The target is a bacterial BadM/Rrf2 family transcriptional regulator.

Target sequence: MQLTRFTDVSLRVLMHLARLAPHEQATTQDIAARYNVPYNHLNKAVHHLSKAGWITSSRGRGGGIRLAVAPGELRIGEVVRSTEPPGDVVDCFSQTCPLRFACALKCALDEAHRAFYARLDEYTLADVAGNPGQALLELA

Starting minibinder sequence: ESFKEKLKKLSLKELYELYKKLRDEIEYFDEDYDYVYNALRKRTKEEYKEDRDEVEEFIKENVGEDATLEDYLNQFYTNDEIDEFYAEVNQ

Modelled complex:
Amino acid sequence: MQLTRFTDVSLRVLMHLARLAPHEQATTQDIAARYNVPYNHLNKAVHHLSKAGWITSSRGRGGGIRLAVAPGELRIGEVVRSTEPPGDVVDCFSQTCPLRFACALKCALDEAHRAFYARLDEYTLADVAGNPGQALLELA
Amino acid sequence: ESFKEKLKKLSLKELYELYKKLRDEIEYFDEDYDYVYNALRKRTKEEYKEDRDEVEEFIKENVGEDATLEDYLNQFYTNDEIDEFYAEVNQ
């Protein structure tokens, strides 16, 4: 299973913003340049994330983007579910499954697909964008 | 090729509506989005050179009553590209 480029770009934006200081902003063009993403592709991802309520953008030359939610409150599974195509493993209703073996394979694939998202739901944006090593060793 | 030629027949308003539709309704990157994006960049510049007031009125009506030219341009241009836009259209 490979994630789409749209998911990859969207996650890069979120992880970059999660590393900013509170109230600090980044420009879309700086993020696009940093990750070698075409400006129009970054803008599309930013628009999606803004519609989902996960980032806030401000207009104009001096404007930027920042997280609208705490990184510890955003689950990676929520993000990936919103940026990946909806359910599409196998369409059982468009084909009859006369063989028990073929039906079992579809059920296994659907379960694996759900397990993929269930595992991502165990991680927050803070978990994947956080400060390595030092964050794990510290107590406030 | 065929899609690109069809875009040339659209008004600036029709291009902008199509851009928003492709931006909002598709959670993946495709060539049509890229083509419309580039068409808007070119058409905005051409039409601004021809009739600045008409483009600014278009922006008020379709982007927002308080939206500036830069608010609109930032959808398609980086800050450096906006500087180049001003240099070109003010000649």
């Amino acid at each position: 299973m490979q994630l789409t480029r749209f998911t990859d770009v969207s996650l890069r934006v979120l992880m970059h913003l999660a590393r900013l200081a509170p109230h600090e902003q980044a420009t879309t063009q700086d993020i696009a340049a940093r990750y070698n993403v075409p400006y129009n592709h970054l803008n599309k991802a930013v628009h999606h994330l803004s519609k989902a309520g996960w980032i806030t953008s401000s207009r104009g030359r001096g404007g930027g983007i920042r997280l609208a939610v705490a990184p510890g409150e955003l689950r990676i599974g929520e993000v990936v579910r919103s940026t990946e195509p909806p359910g599409d493993v196998v369409d059982c209703f468009s084909q009859t499954c006369p063989l028990r073996f073929a039906c079992a394979l579809k059920c296994a694939l659907d379960e694996a697909h759900r397990a993929f998202y269930a595992r991502l739901d165990e991680y927050t944006l803070a978990d994947v964008a956080g400060n390595p090593g030092q964050a794990l060793l510290e107590l406030a | 090729e065929s899609f690109k030629e069809k875009l040339k027949k659209l008004s600036l308003k029709e291009l902008y509506e199509l851009y928003k539709k492709l931006r909002d309704e598709i959670e993946y990157f495709d060539e049509d989005y890229d083509y419309v994006y580039n068409a808007l960049r070119k058409r905005t510049k051409e039409e601004y050179k021809e009739d600045r007031d008409e483009v600014e009125e278009f922006i008020k009506e379709n982007v927002g009553e308080d939206a500036t030219l830069e608010d609109y341009l930032n959808q398609f241009y980086t800050n450096d590209e906006i500087d180049e836009f001003y240099a070109e259209v003010n000649q």

Every structure and effect on binding described here was computed, not measured in an experiment.

## Trial 1: Phe29 and Glu70

The binder's Phe29 was changed to Trp and Glu70 to Ala. Phe29, in a loop, had nestled among target Arg5, Phe6, Val9, His41 and Lys44, while Glu70, in helix 5, had formed a salt bridge with target Arg61. This variant was predicted to bind worse and was dropped. Trp kept the same neighbors, but Ala lost the salt bridge. Either the missing charge or the larger ring could have been responsible.

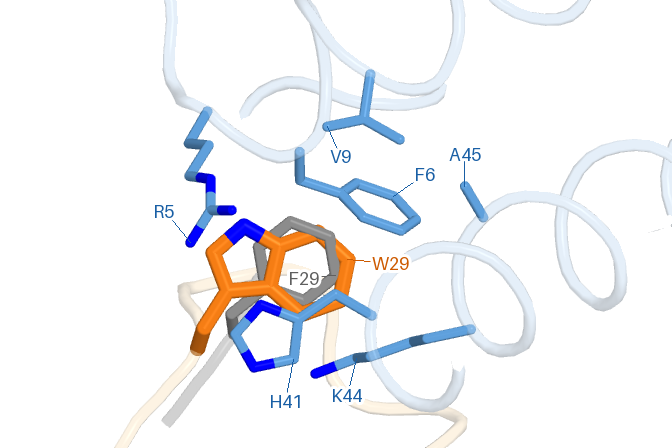
Phe29 to Trp among target Arg5, Phe6, Val9, His41 and Lys44, with the old side chain gray, the new one orange and target residues blue. Throughout, dashed lines are the polar contacts of just the one model drawn; the text counts only contacts that most of the models share.

## Trial 2: Asp66 and Asn74

Asp66 to Tyr altered a loop residue that grazed target Arg59, and Asn74 to Asp altered a helix 5 residue with a backbone hydrogen bond to target Tyr39. Predicted affinity trailed that of the starting design. Tyr66 found no lasting partner, and Asp74 bonded to the backbone of target Gly60 instead of Tyr39. Removing an acid near an arginine may have contributed.

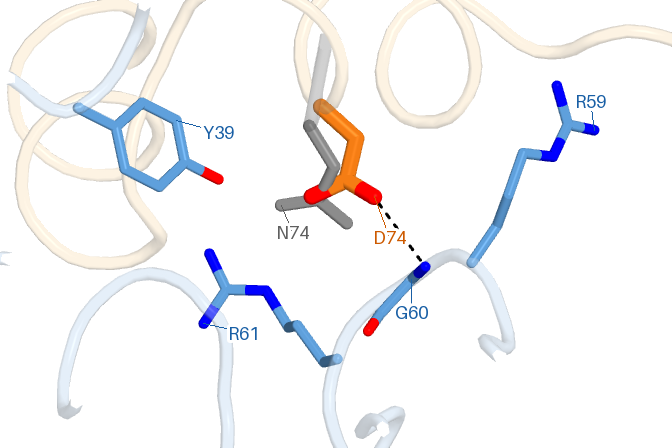
Asn74 to Asp near target Tyr39, Arg59, Gly60 and Arg61.

## Trial 3: Ile26 and Glu70

Ile26 became Gly and Glu70 became Leu. The loop residue Ile26 had made a backbone hydrogen bond to target Lys44, and Glu70 had paired with target Arg61. With these replacements, predicted binding weakened sharply, and no reliable complex emerged. Glycine may have loosened the loop, and leucine could not supply the salt bridge.

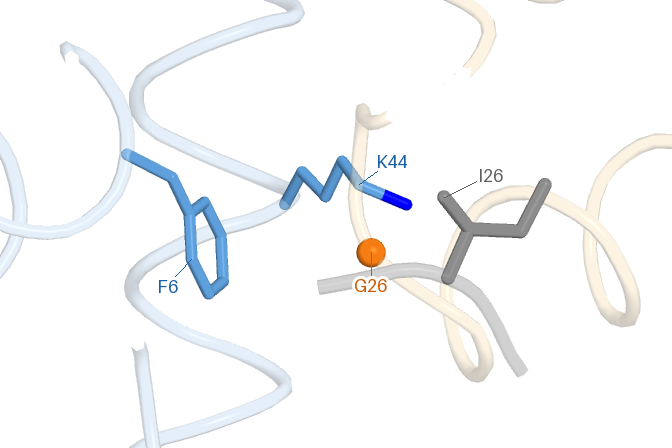
Ile26 to Gly, overlaid on the earlier pose, near target Phe6 and Lys44.

## Trial 4: Leu22 and Glu27

Leu22 to Ile was combined with Glu27 to Ala. Leu22, in helix 2, had a backbone hydrogen bond to target Lys44, and Glu27, in the following loop, lay against target Phe6. When these were introduced, the modelled complex was weaker. Both contacts survived and Ala27 also reached target Thr83, although the binder's Arg23 lost its backbone bond to Lys44. The contacts offered no clear explanation.

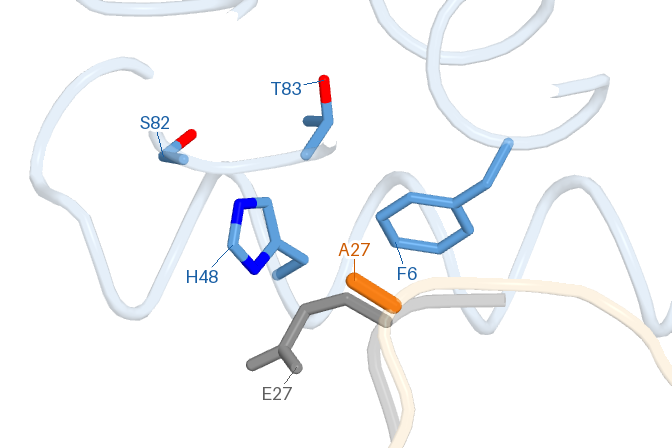
Glu27 to Ala near target Phe6, His48, Ser82 and Thr83.

## Trial 5: Glu27 and Ala67

Glu27, beside target Phe6, became Pro, and Ala67, a loop residue just brushing target Arg59, became Trp. The predicted interaction was strengthened, making this the best design so far. Pro27 stayed on Phe6 and Trp67 settled against Arg59. The binder also gained a salt bridge from Asp66 to Arg59 and a backbone bond from Tyr28 to target Lys44, while Arg23 lost its own. Proline may have stiffened the loop, and aromatic rings pair well with arginine, but the two effects could not be separated.

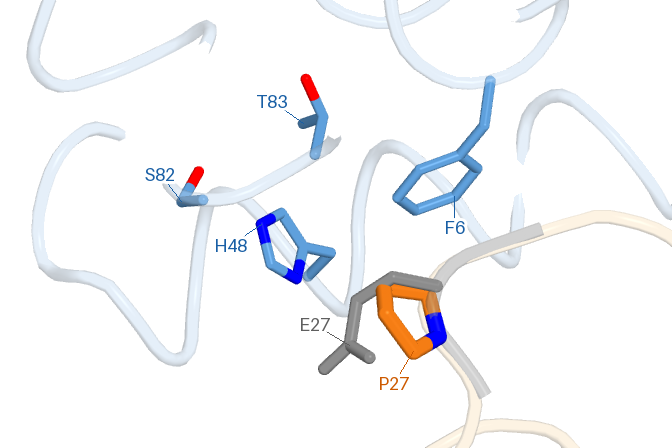
Glu27 to Pro near target Phe6, His48, Ser82 and Thr83.

## Trial 6: Tyr77 and Asn79

Tyr77 became Phe and Asn79 became Asp. Tyr77 had only skimmed target Tyr39, whereas Asn79, in helix 6, had contacted target Gln29 and Arg61. Predicted affinity was essentially unaltered, and the pair was not kept. Phe77 remained peripheral and Asp79 held the same partners, suggesting that neither the hydroxyl nor the added charge mattered much here.

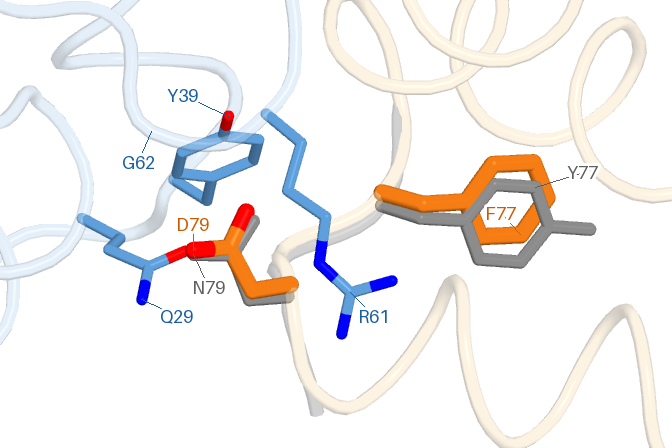
Asn79 to Asp and Tyr77 to Phe near target Gln29, Tyr39 and Arg61.

## Trial 7: Leu22 and Tyr28

Leu22 to Pro and Tyr28 to Phe changed residues that each had a backbone hydrogen bond to target Lys44. This variant was predicted to bind far worse and could not be placed reliably on the target. Proline lacks a backbone NH and tends to break helices, making it the likelier cause, though it was not tested alone.

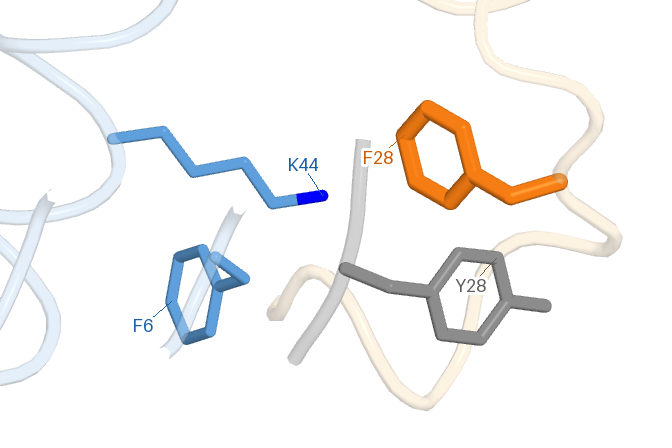
Tyr28 to Phe, overlaid on the earlier pose, near target Phe6 and Lys44.

## Trial 8: Ile26 and Tyr28

Ile26 became Ser and Tyr28 became Asp. Both had held target Lys44 through backbone hydrogen bonds. Predicted affinity exceeded that of the best design so far, and both replacements were carried forward. The backbone bonds remained, and Asp28 added a salt bridge to Lys44. Nearby, the binder's Arg23 gained a hydrogen bond to target His47, Asp24 formed a salt bridge with target Lys51, and Pro27 reached target Thr83. Smaller polar residues may have let this segment settle better on the basic surface.

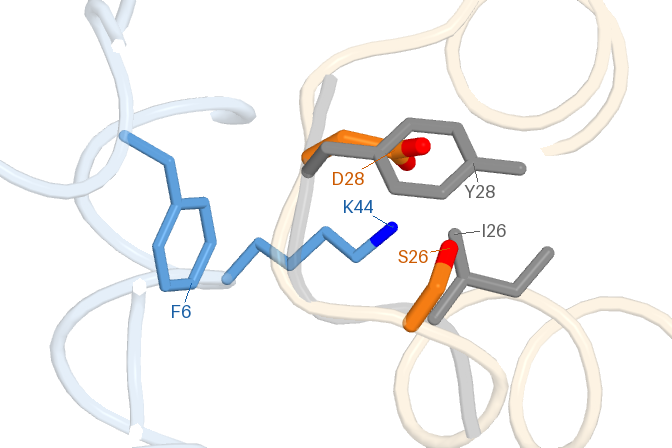
Tyr28 to Asp and Ile26 to Ser near target Phe6 and Lys44.

## Trial 9: Pro27 and Tyr33

Pro27 to Glu was paired with Tyr33 to Met. Pro27 had rested on target Phe6 and Thr83. Tyr33, in helix 3, had lain against target Asn40 and Lys44 and hydrogen-bonded to the Asn40 backbone. With these replacements, predicted binding fell steeply, leaving no trustworthy complex. Because the starting design had tolerated Glu27, losing the tyrosine's ring and hydroxyl seemed the stronger explanation.

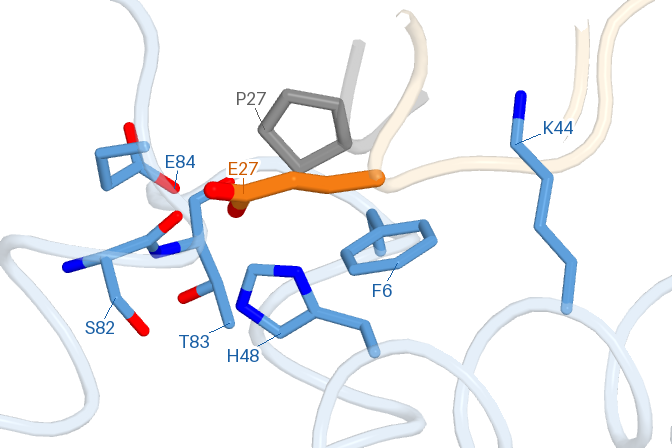
Pro27 to Glu, overlaid on the earlier pose, near target Phe6, Lys44, His48 and Thr83.

## Trial 10: Arg23 and Asp83

Arg23 became Lys and Asp83 became Ile. Arg23, in helix 2, had leaned on and hydrogen-bonded to target His47, while Asp83, in helix 6, had formed a salt bridge with target Arg61. The modelled complex was about as tight as before, and neither replacement was kept. Lys23 lay against target Lys44 and His47 without the hydrogen bond, and Ile83 hardly reached Arg61. That salt bridge appeared dispensable, perhaps because Glu70 also engaged Arg61.

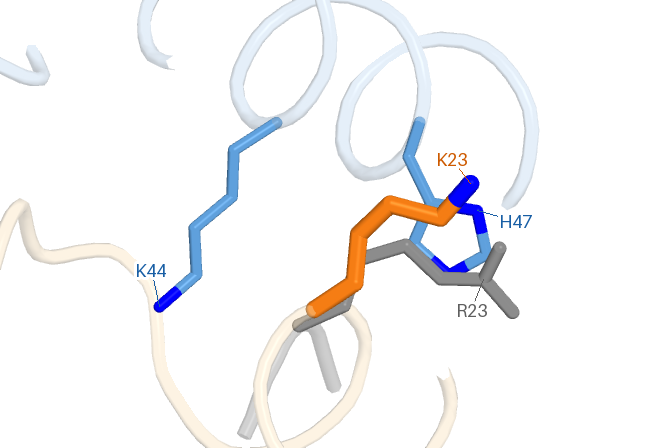
Arg23 to Lys near target Lys44 and His47.

## Trial 11: Leu22 and Ile82

Leu22, backbone-bonded to target Lys44, became Phe, and Ile82, at the fringe of target Arg61, became Gln. The predicted interaction was weakened. Phe22 kept its bond, but Gln82 made no lasting contact. The binder's Glu70 traded its salt bridge with Arg61 for other contacts there, and Asn79 lost its bond to the Arg61 backbone. The replacements may have acted indirectly, through the binder's own packing.

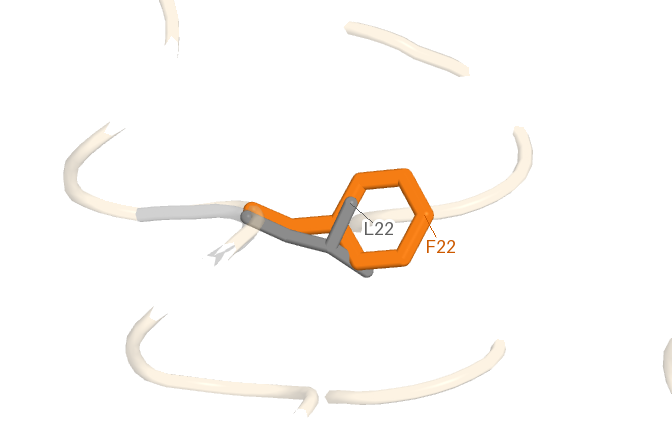
Leu22 to Phe, with no target residue near enough to be drawn.

## Trial 12: Pro27 and Tyr37

Pro27 became Asp and Tyr37 became Phe. Pro27 had sat against target Phe6 and Thr83, and Tyr37, in helix 3, against target Asn40. Predicted affinity was compromised. Phe37 stayed on Asn40, but Asp27 left Thr83 and scarcely met Phe6, and the binder's Asp28 lost its salt bridge to target Lys44. A short, charged side chain was probably a poor partner for the Phe6 ring.

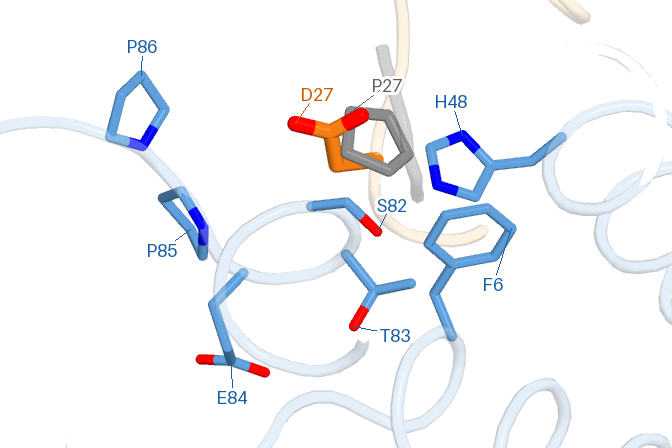
Pro27 to Asp near target Phe6, His48, Thr83 and Glu84.

## Trial 13: Leu22 and Asp28

Leu22 to Ile accompanied Asp28 to Lys. Both old residues had backbone bonds to target Lys44, and Asp28 also had its salt bridge. This variant was predicted to bind about the same and was not adopted. The salt bridge vanished but the backbone bonds persisted. Tolerance of a charge reversal suggested that the backbone mattered more here, and cautioned against crediting trial 8 to the salt bridge.

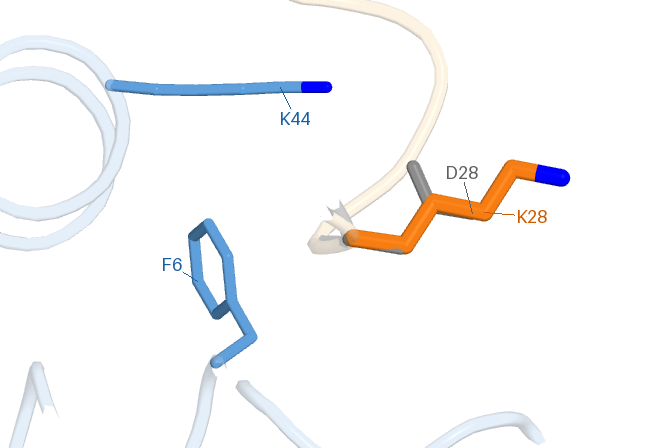
Asp28 to Lys near target Phe6 and Lys44.

## Trial 14: Asp30 and Tyr37

Asp30, a loop residue with no lasting target contact, became Ser, and Tyr37, against target Asn40, became Asn. Predicted affinity surpassed that of the best design so far, and both replacements were retained. Ser30 still had no steady partner, and Asn37 still lay against Asn40, so the contacts did not explain the gain. A compact amide may suit that polar neighbor, or serine may have helped the loop.

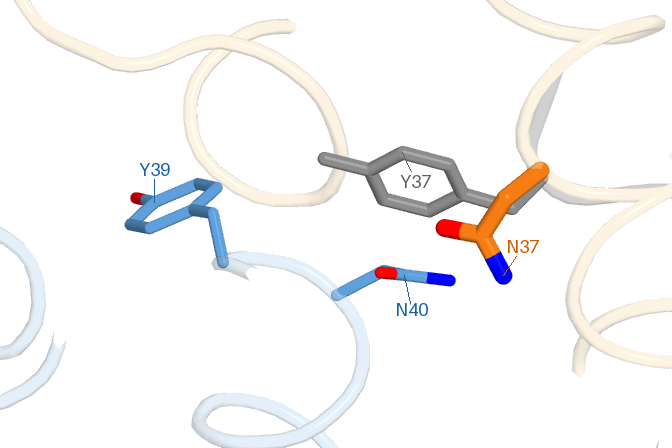
Tyr37 to Asn near target Tyr39 and Asn40.

## Trial 15: Asn37 and Asn79

Asn37 became Leu and Asn79 became Asp. Asn37 had touched target Asn40, and Asn79 had hydrogen-bonded to target Gln29 and Arg61. With this pair, predicted binding weakened. Leu37 stayed against Asn40, but the binder's Asp34 lost its hydrogen bond there. Asp79 shifted its bonding toward Gln29, and Asp71 lost a bond to target Gly60. Since Asp79 had been tolerated in trial 6, the nonpolar leucine seemed the likelier cause.

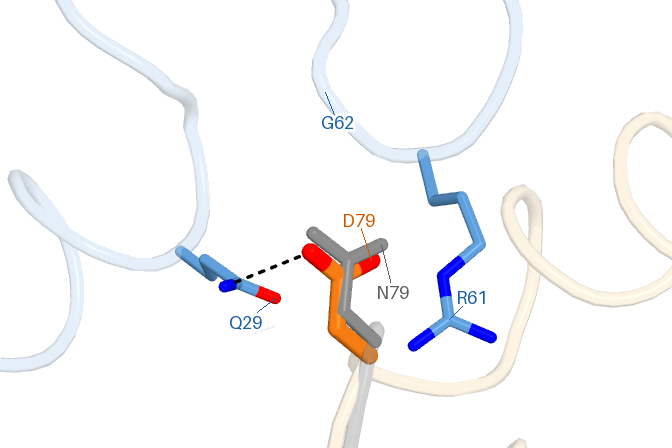
Asn79 to Asp near target Gln29, Arg61 and Gly62.

## Trial 16: Leu22 and Ser26

Leu22 to Phe and Ser26 to Val again altered residues with backbone bonds to target Lys44. The modelled complex was weaker. Phe22 kept its bond, whereas Val26 lost its own and only grazed Lys44. Branching alone was an unlikely reason, since Ile26 had made that bond, and Phe22 had also been present in the setback of trial 11.

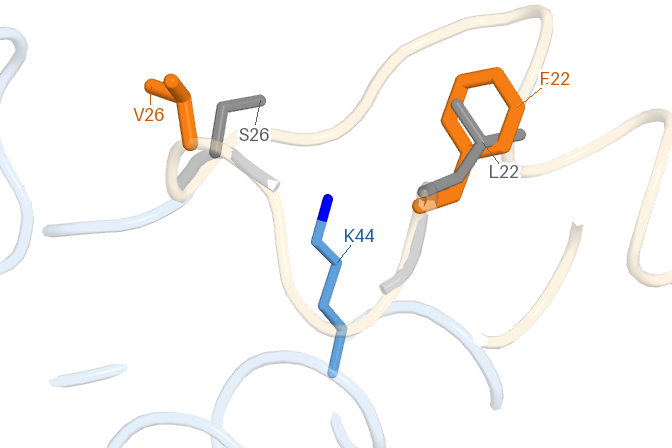
Leu22 to Phe and Ser26 to Val near target Lys44.

## Trial 17: Asp34 and Asn37

Asp34 became Lys and Asn37 became Glu, both in helix 3. Asp34 had hydrogen-bonded to target Asn40 and His41, and Asn37 had rested on Asn40. The predicted interaction was greatly weakened, with no dependable bound arrangement. Lysine cannot accept hydrogen bonds as aspartate does and would add positive charge near a basic surface, though Glu37 may have shared the blame.

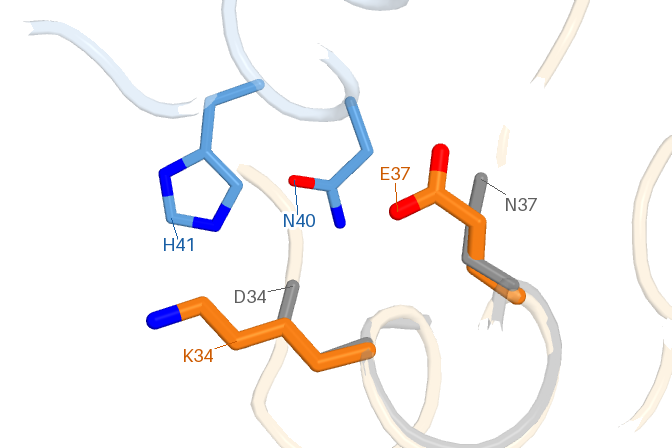
Asn37 to Glu and Asp34 to Lys, overlaid on the earlier pose, near target Asn40 and His41.

## What the target wants

The best design overall came from trial 14 and was predicted to bind far better than the start, with a confidently modelled interface. It carried Ser26, Pro27, Asp28, Ser30, Asn37 and Trp67.

Final sequence: ESFKEKLKKLSLKELYELYKKLRDESPDFSEDYDYVNNALRKRTKEEYKEDRDEVEEFIKENVGEDWTLEDYLNQFYTNDEIDEFYAEVNQ

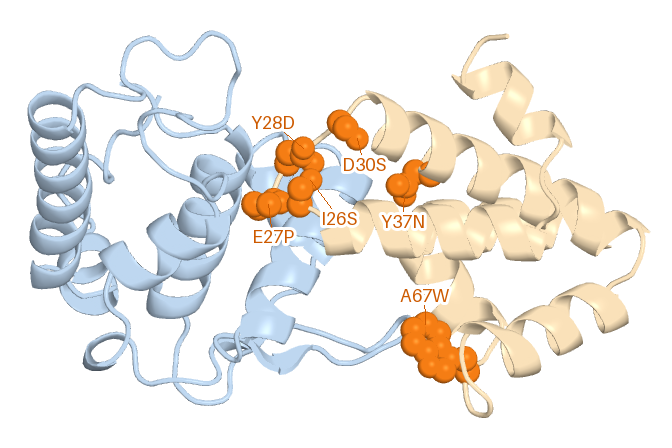
The final complex, with the target pale blue, the binder pale orange and side chains that differ from the start as orange spheres.

The predictions favored a binder that held target Lys44 through the backbone at positions 22, 26 and 28, with leucine at 22, serine at 26 and some freedom of charge at 28. Next to these, they favored Pro27 and Phe29 against target Phe6. Around target Asn40 and His41, they favored the hydrogen-bonding Tyr33 and Asp34, with a small polar residue at 37. At target Arg59 and Arg61, they favored Trp67 alongside acids at 66, 70 and 71, while Asp83 appeared optional.

Because replacements always came in pairs, individual preferences remained inferences. The predictions argued against proline or phenylalanine at 22, glycine or valine at 26, aspartate at 27, nonpolar residues at 37 or 70, and giving up the hydrogen bonds of Tyr33 or Asp34.